# A minibinder against a Propionibacteriaceae proline dehydrogenase

The starting design was a helical minibinder of 74 residues, set against a largely helical surface of proline dehydrogenase from Propionibacteriaceae.

Target sequence: MHAATNERIAAAVTRLGPAREIAASYVAGETLPEAVRAARDAVDKGLEVSLHPLVPTATTPAEADRATDGLLAAISALGSSAEMTGHSEVSIALSTLGVCLPEAGPSTALDRAQKICRAAGNAGVLVTVDDEGPEIHEAVLDIVRSLLADFPETGVVVQAARHDSLDQIRELATTGRRIRLCKGDYTGPRSEMVVAPHDVDLRMSACLRTLLQGPATALIATHDPVFIAIAERLIADLNRGPQTVEFQMLQGIRPLEQRRLADIGRRVRVYLPWGRDWYSYCTRRIIERPANLMLFSRSLVARR

Starting design: MRVDLEELYDLAKEVYEERGIKADDEIIKGMAVLAFFYFATGFLPDEDILSKLGLSEDEIRSILKEIYDKYRNR

Computed backbone of the complex, before any changes:
Amino acid sequence: MHAATNERIAAAVTRLGPAREIAASYVAGETLPEAVRAARDAVDKGLEVSLHPLVPTATTPAEADRATDGLLAAISALGSSAEMTGHSEVSIALSTLGVCLPEAGPSTALDRAQKICRAAGNAGVLVTVDDEGPEIHEAVLDIVRSLLADFPETGVVVQAARHDSLDQIRELATTGRRIRLCKGDYTGPRSEMVVAPHDVDLRMSACLRTLLQGPATALIATHDPVFIAIAERLIADLNRGPQTVEFQMLQGIRPLEQRRLADIGRRVRVYLPWGRDWYSYCTRRIIERPANLMLFSRSLVARR
Amino acid sequence: MRVDLEELYDLAKEVYEERGIKADDEIIKGMAVLAFFYFATGFLPDEDILSKLGLSEDEIRSILKEIYDKYRNR
């Protein structure tokens, strides 16, 4: 009852006035055509894009199938435009593809992810697999390792706040590997996560240095001006080629900084979340503090 | 932290009334949506979007902090 009432209020709020303007800063649209239009607008401004459908964790195989179909449709739409060729990515959350389902969840999520990666490769669209909460982290990483065997261009995420983050970078780093580094935003168990803000900052700095000193393509997912400045200095000092580094930022967050970085020749990819039921998705994710929307955001809030 | 748009709307309305800020319902809805995303992401949109609320960024951050404090104390 409360969820249905909140959905009606969210729909009314987002259709009118300032509420719609504010929501549009964070969400690229409610429909696929709106999301593609936002993506095209970003590419026209010299940015790269990553579409992320706002879909809940799958609780049935049918829900996972629908999420898969939604990603395939997004890939098809992105791949059908010459202007988008070479500029597009989809971000996938394995929890929406059934990794948590009780009967063969991980293996069926892998099958769905393989289908998505195959379609993306055929369409000239990149795929990055988001990391999620610590309770499914190992399952996510196992699936990503399987995907990398057939789809080596698949992006893999490392959360600096994890105790094993440096080991993950060293294990995964090879020429051509796309590694997304983010600070992390989960308050997981202390056995898995660094939780003190200063210590997380130290680990993020160490991860950034290790990543940029290594052979992988560095995907630097942060809005924090301090880490952007550190990354820019390291890129210069290490003479990293422009094709080997990319900054990644959320739709609507520090858009002037996104433009500044792009204007000086950096690759900048904008994460474009979209979905008809963004309210229901965001409410559920906030309650659970989910990985995919929150991975970028916690780096600045945790400082204060 | 659990976030509910209806509760955020009520809290935003309460904070506006306590501060004597006159705003129509659309502005209060805007603040509630902003609080929702700010609590979820930790980021505010650019100044041109924030200006739709008719307040300075400092005032908005102050209001958001008060909404957050009221919400977590429920």
């Amino acid at each position: 009852m409360h969820a249905a009432t909140n959905e009606r209020i969210a729909a009314a709020v987002t259709r009118l006035g300032p509420a719609r303007e504010i929501a549009a800063s964070y969400v690229a649209g409610e429909t696929l055509p709106e999301a593609v239009r936002a993506a095209r607008d970003a590419v026209d401004k010299g940015l790269e894009v990553s579409l992320h459908p706002l879909v809940p964790t799958a609780t049935t195989p049918a829900e996972a199938d629908r999420a898969t179909d939604g990603l395939l449709a997004a890939i098809s739409a992105l791949g059908s435009s010459a202007e988008m060729t070479g500029h597009s990515e989809v971000s996938i959350a394995l929890s929406t593809l059934g990794v948590c389902l009780p009967e063969a969840g991980p293996s069926t999520a892998l099958d769905r992810a393989q289908k998505i990666c195959r379609a993306a490769g055929n369409a000239g669209v990149l795929v990055t697999v988001d990391d999620e909460g610590p309770e499914i982290h190992e399952a996510v990483l196992d699936i990503v390792r399987s995907l990398l065997a057939d789809f080596p261009e698949t992006g893999v995420v490392v959360q600096a706040a994890r105790h094993d983050s440096l080991d993950q970078i060293r294990e995964l780093a090879t020429t051509g590997r796309r590694i997304r580094l983010c600070k992390g935003d989960y308050t997981g168990p202390r056995s898995e996560m660094v939780v003190a803000p200063h210590d997380v900052d130290l680990r993020m700095s160490a991860c950034l240095r290790t990543l940029l000193q290594g052979p992988a393509t560095a995907l630097i997912a942060t809005h924090d001006p301090v880490f952007i400045a550190i990354a820019e200095r390291l890129i210069a000092d290490l003479n990293r080629g422009p094709q080997t580094v990319e900054f990644q930022m959320l739709q609507g967050i520090r858009p002037l900084e996104q433009r500044r970085l792009a204007d000086i020749g950096r690759r900048v990819r904008v994460y474009l979340p979209w979905g008809r039921d963004w309210y229901s998705y965001c409410t559920r994710r906030i309650i659970e503090r989910p990985a995919n929307l929150m991975l970028f955001s916690r780096s600045l809030v945790a400082r204060r | 932290m659990r976030v509910d748009l209806e509760e955020l709307y009520d809290l935003a309305k309460e904070v506006y009334e306590e501060r004597g800020i006159k705003a129509d319902d659309e502005i209060i809805k805007g603040m509630a949506v902003l609080a929702f995303f700010y609590f979820a992401t930790g980021f505010l949109p650019d100044e041109d979007i924030l200006s739709k609320l008719g307040l300075s960024e400092d005032e908005i951050r102050s209001i958001l902090k008060e909404i957050y404090d009221k919400y977590r104390n429920r």

Binder helix 2 ran through the middle of the site, with V33, F36 and F37 facing target residues that included I22, A23, Y26, W278 and C282. The binder's N-terminal segment lay against target I9, A10, Y279 and I286. On the other side, the loop after helix 2 reached target Y26 and I253, and helix 3 covered target I22. All structures and binding effects described here were predicted by computation, and none was measured experimentally.

## Helix 1, helix 2 and the following loop

The first step, L5M in helix 1, left the modelled interface essentially unchanged. Leucine had rested against target A10 and Y279, whereas methionine touched only Y279. The position seemed to accept either flexible or branched hydrocarbon bulk, and the starting design was retained.

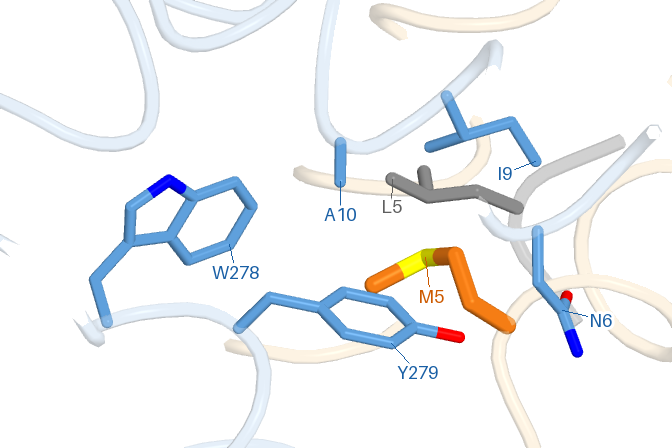
L5M near target A10 and Y279, with the old side chain in gray, the new one in orange and target residues in blue. The close-ups each come from a single predicted structure, whose polar contacts are dashed; a bond that most other predictions lack is treated as absent in the text.

With G30W in helix 2, the design was predicted to bind more weakly. Glycine had only grazed target P18, A19 and I22, while tryptophan pressed against P18, E21 and I22. Binder K52 gained a salt bridge to target E21, but binder L53 lost contact with target I22. The large ring may have crowded a close approach between helices, and it was not kept.

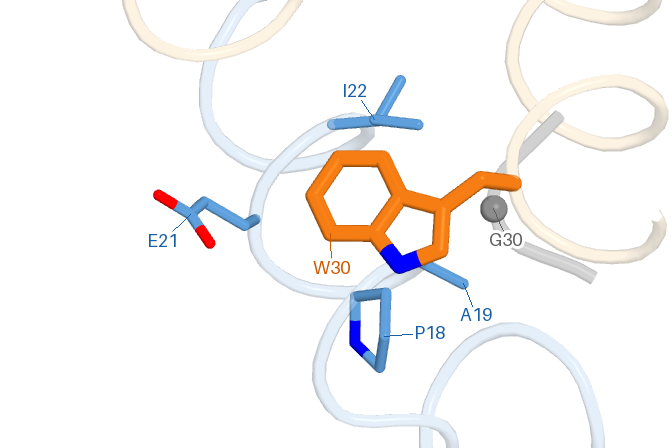
G30W beside target P18, A19, E21 and I22.

F43H, in the loop after helix 2, made no appreciable difference to predicted binding and was not adopted. Histidine lost phenylalanine's contact with target H223 but still met target I253. The hydrogen bond to target Y26 also survived, consistent with its involving the backbone.

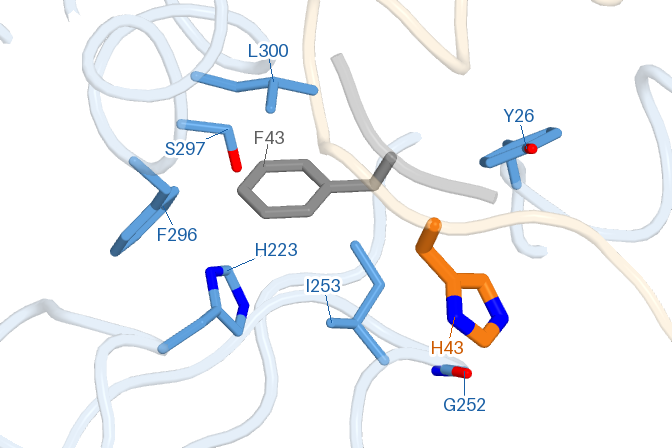
F43H among target Y26, H223 and I253.

## Around target I22 and Y26

When G42I and L44K were introduced into the same loop, the modelled interface deteriorated sharply. G42 had made no consistent target contact, and L44 had only brushed target Y26. The variant could not be placed reliably on the target and was dropped. Glycine may have permitted a turn that isoleucine resists, or lysine may have disturbed nonpolar packing.

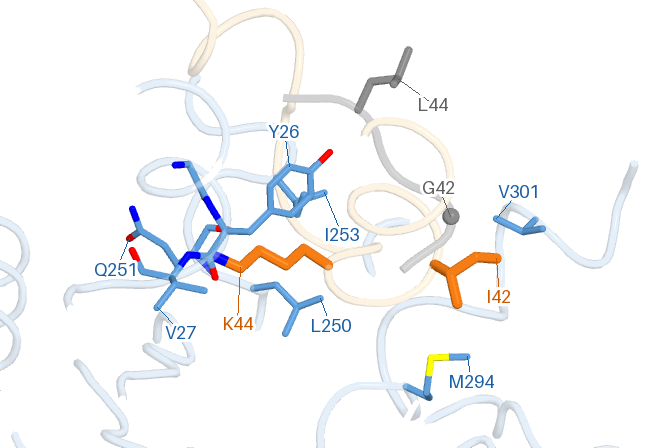
G42I and L44K near target Y26 and I253, with the variant overlaid on the earlier pose.

The pair Y38L and L53D was expected to give a much weaker binder and was also discarded. Y38 in helix 2 had lightly touched target Y26, and L53 in helix 3 had covered target I22. No dependable pose emerged. A carboxylate is a poor partner for isoleucine, although losing the tyrosine ring could also have mattered.

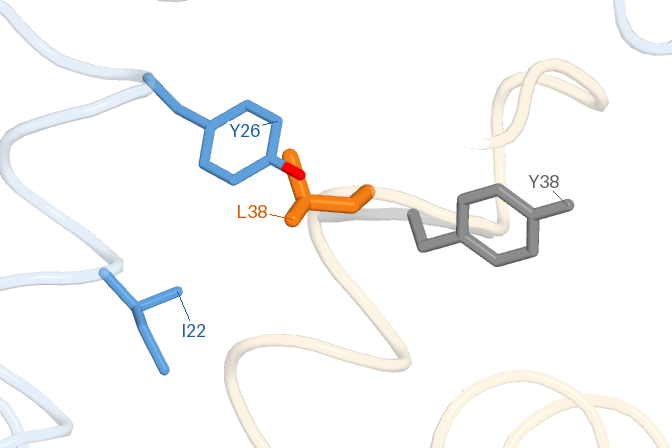
Y38L near target I22 and Y26, with the variant superimposed on the earlier pose.

Combining E26I and F37K in helix 2 gave a design predicted to bind far more weakly. Binder E26 had touched target L16, while F37 had filled a pocket lined by target A23, Y26, V27, W278 and C282. The binding mode became uncertain, and neither substitution was kept. Burying a charge in that pocket was a plausible cause, though F37K was not tested alone.

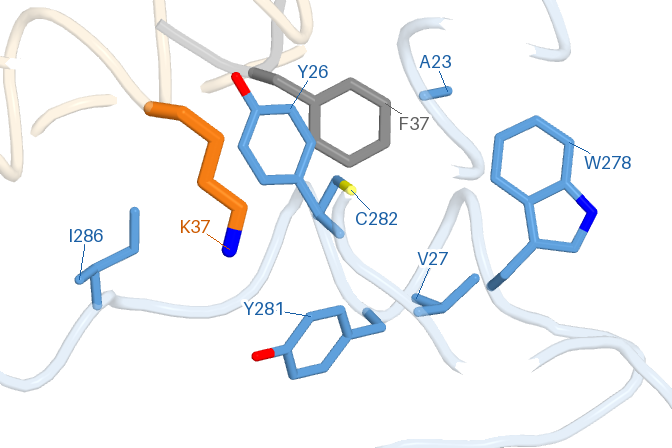
F37K among target A23, Y26, V27, W278 and C282.

## The N-terminal loop and its neighbours

V3T together with K29A left predicted binding about where it had been. The pose shifted, and threonine met target T283 where valine had met I286. In helix 2, alanine preserved lysine's contact with target V13. Binder K52 formed a salt bridge with target E21, while binder F36 and A40 lost target W278 and I286, respectively. These changes may have offset one another, and the starting design stood.

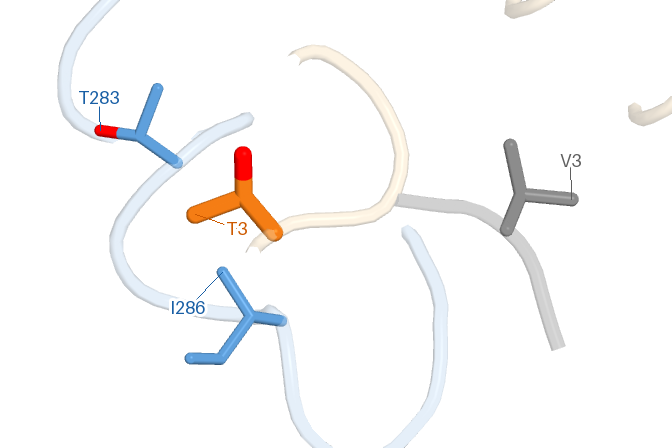
V3T near target T283 and I286, with the old binder overlaid on the new pose.

The modelled interface improved with D4N, which became the best design so far. Aspartate in this loop had grazed target N6 and Y279, and the uncharged asparagine grazed only Y279, so its own contacts did not explain the gain. Elsewhere, binder V33 reached target T14 and binder F39 reached target I286, suggesting a subtle resettling of helix 2.

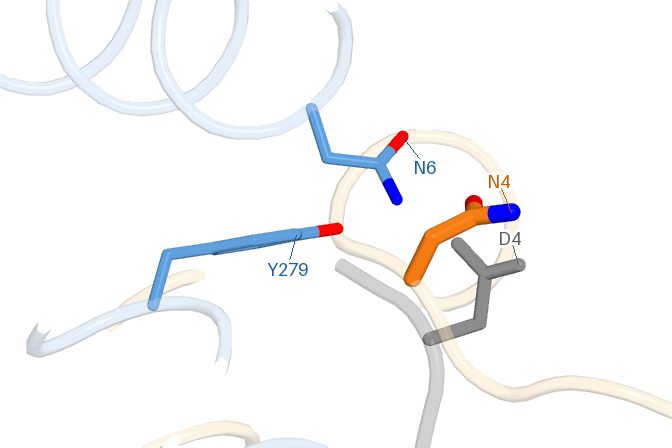
D4N beside target N6 and Y279.

## Helix 2 and the surrounding surface

Adding T41I at the end of helix 2 produced a design predicted to bind more tightly, and it was carried forward. Threonine had contacted target Y26, and isoleucine kept that contact while extending to target R285. A larger, nonpolar side chain probably suited the tyrosine ring and the hydrocarbon portion of arginine. Binder I49 also gained target S25, and Y68 in helix 4 gained target M294.

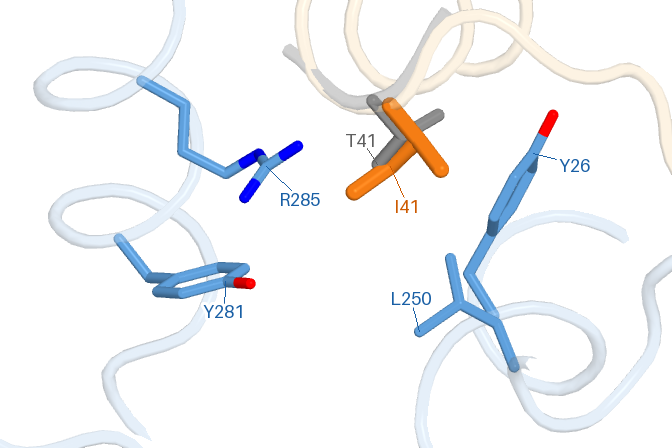
T41I near target Y26 and R285.

F36I with P45T was expected to bind about as well as the best design so far, and did not replace it. Isoleucine kept target Y279 and C282 but lost W278 and I286. In the loop, threonine retained proline's contact with target Y26 and added hydrogen bonds to target S25 and, through backbone, Y26. Binder V33 and L34 gained target W278 and Y26, respectively, while binder I41 and Y68 lost target R285 and M294. Gains and losses apparently balanced.

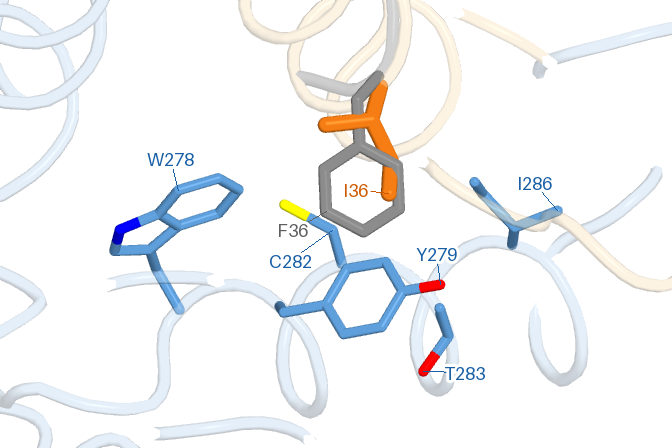
F36I facing target W278, Y279, C282 and I286.

Y38W and R61D together caused a large deterioration in the modelled interface and were set aside. Y38 had by then lain against target F296, and R61 in helix 4 against the like-charged target R303. Although aspartate might have relieved that repulsion, neither new residue held a consistent target contact. The binder moved, separating its V3 from target I286 and its F36 from target W278 and I286, while its R2 and V33 picked up target I286 and A23. Tryptophan may have been too bulky, but the pair could not be disentangled.

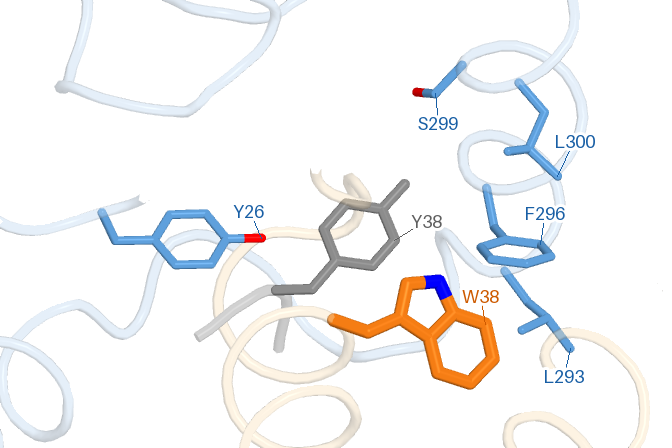
Y38W near target Y26, L293 and F296.

F39E in helix 2 was expected to make a far weaker binder and was not retained. Phenylalanine had nestled against target I286 and F296. Glutamate kept I286 and formed a salt bridge and a backbone hydrogen bond with target R303, but lost F296. The pose shifted, bringing binder V33 onto target A23 and detaching binder I41 and Y68 from target R285 and M294. The new polar interactions apparently could not replace an aromatic ring on this hydrophobic patch.

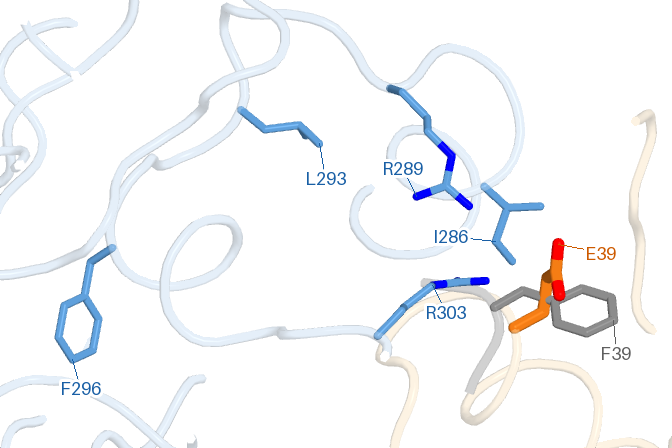
F39E among target I286, F296 and R303.

A variant carrying L34G and L44I was predicted to bind much more weakly and went no further. L34 had leaned on target I22, and L44 had skimmed target Y26 and I253. No reliable placement was found. Glycine removes a packing side chain and tends to destabilize helices, but branching near the backbone at position 44 may also have strained the loop.

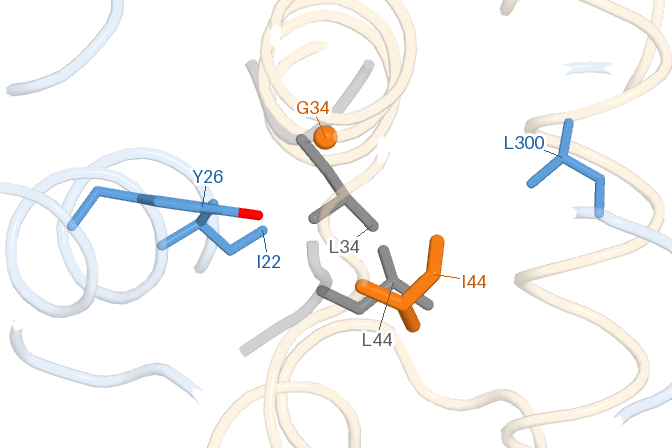
L34G and L44I near target I22 and Y26, with the variant overlaid on the earlier pose.

With F36L and K65N, the modelled interface improved, and both were carried forward. Leucine retained target W278, Y279 and C282 while giving up I286, and binder I41 lost target R285. Position 65 in helix 4 made no consistent target contact as either lysine or asparagine. Leucine may have fitted more comfortably, but the contacts did not account for the gain, and neither substitution was isolated.

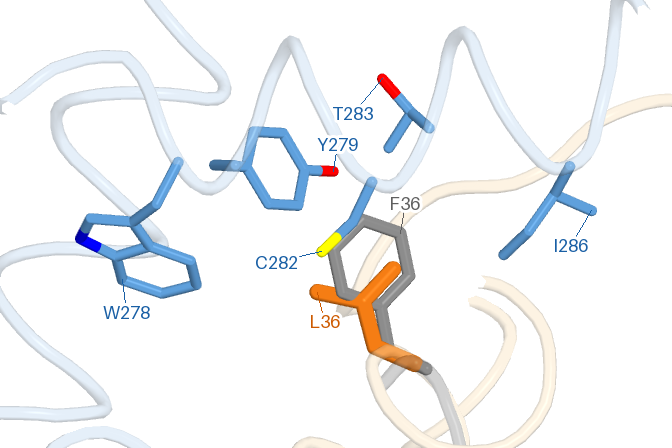
F36L against target W278, Y279 and C282.

F37Y was predicted to bind far more weakly than the best design so far and was not kept. The ring still met target A23, Y26, W278 and C282 but lost V27, and binder V33 lost target T14. The added hydroxyl probably found too little room or no polar partner in this largely nonpolar pocket.

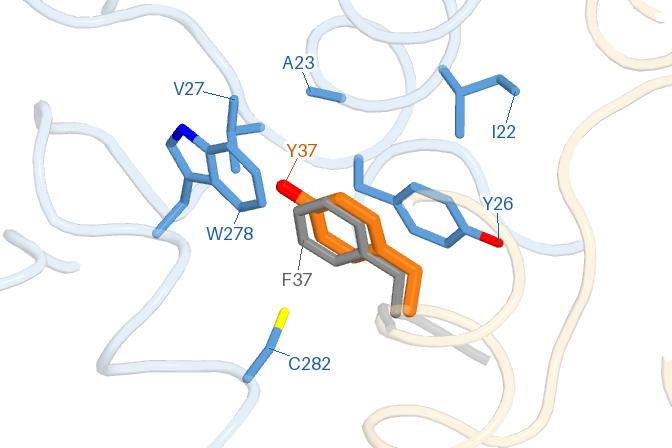
F37Y among target A23, Y26, V27, W278 and C282.

## The interface as a whole

The best design overall carried D4N, F36L, T41I and K65N. It had a confidently modelled interface and was expected to be a much stronger binder than the starting design.

Final design: MRVNLEELYDLAKEVYEERGIKADDEIIKGMAVLALFYFAIGFLPDEDILSKLGLSEDEIRSILNEIYDKYRNR

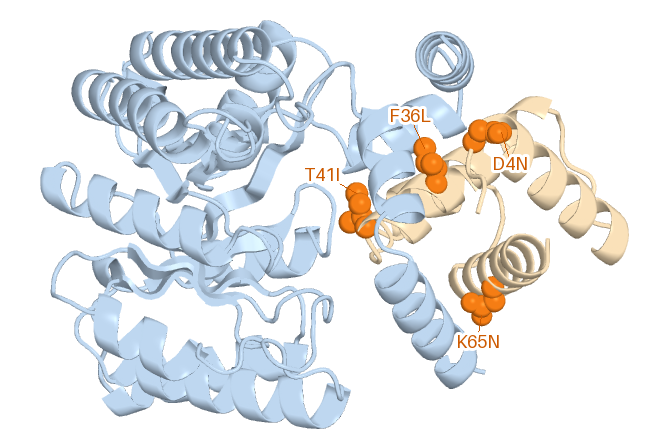
The final complex, with the target in pale blue, the binder in pale orange and side chains that differ from the start as orange spheres.

The predictions favored a hydrophobic helix 2, with phenylalanine at binder position 37 in the pocket beside target V27 and W278, phenylalanine at 39 against target I286, and isoleucine at 41 against target Y26. Leucine suited binder position 36, and asparagine was preferred to aspartate at 4. Binder V33, L34, I49 and L53 covered target I22, while binder positions 5 and 43 tolerated methionine and histidine, respectively.

The models disfavored tryptophan at binder position 30, tyrosine at 37 and glutamate at 39, even with a new salt bridge. Paired substitutions argued more tentatively against charge at 37 or 53, and for preserving binder L34, Y38, G42 and L44.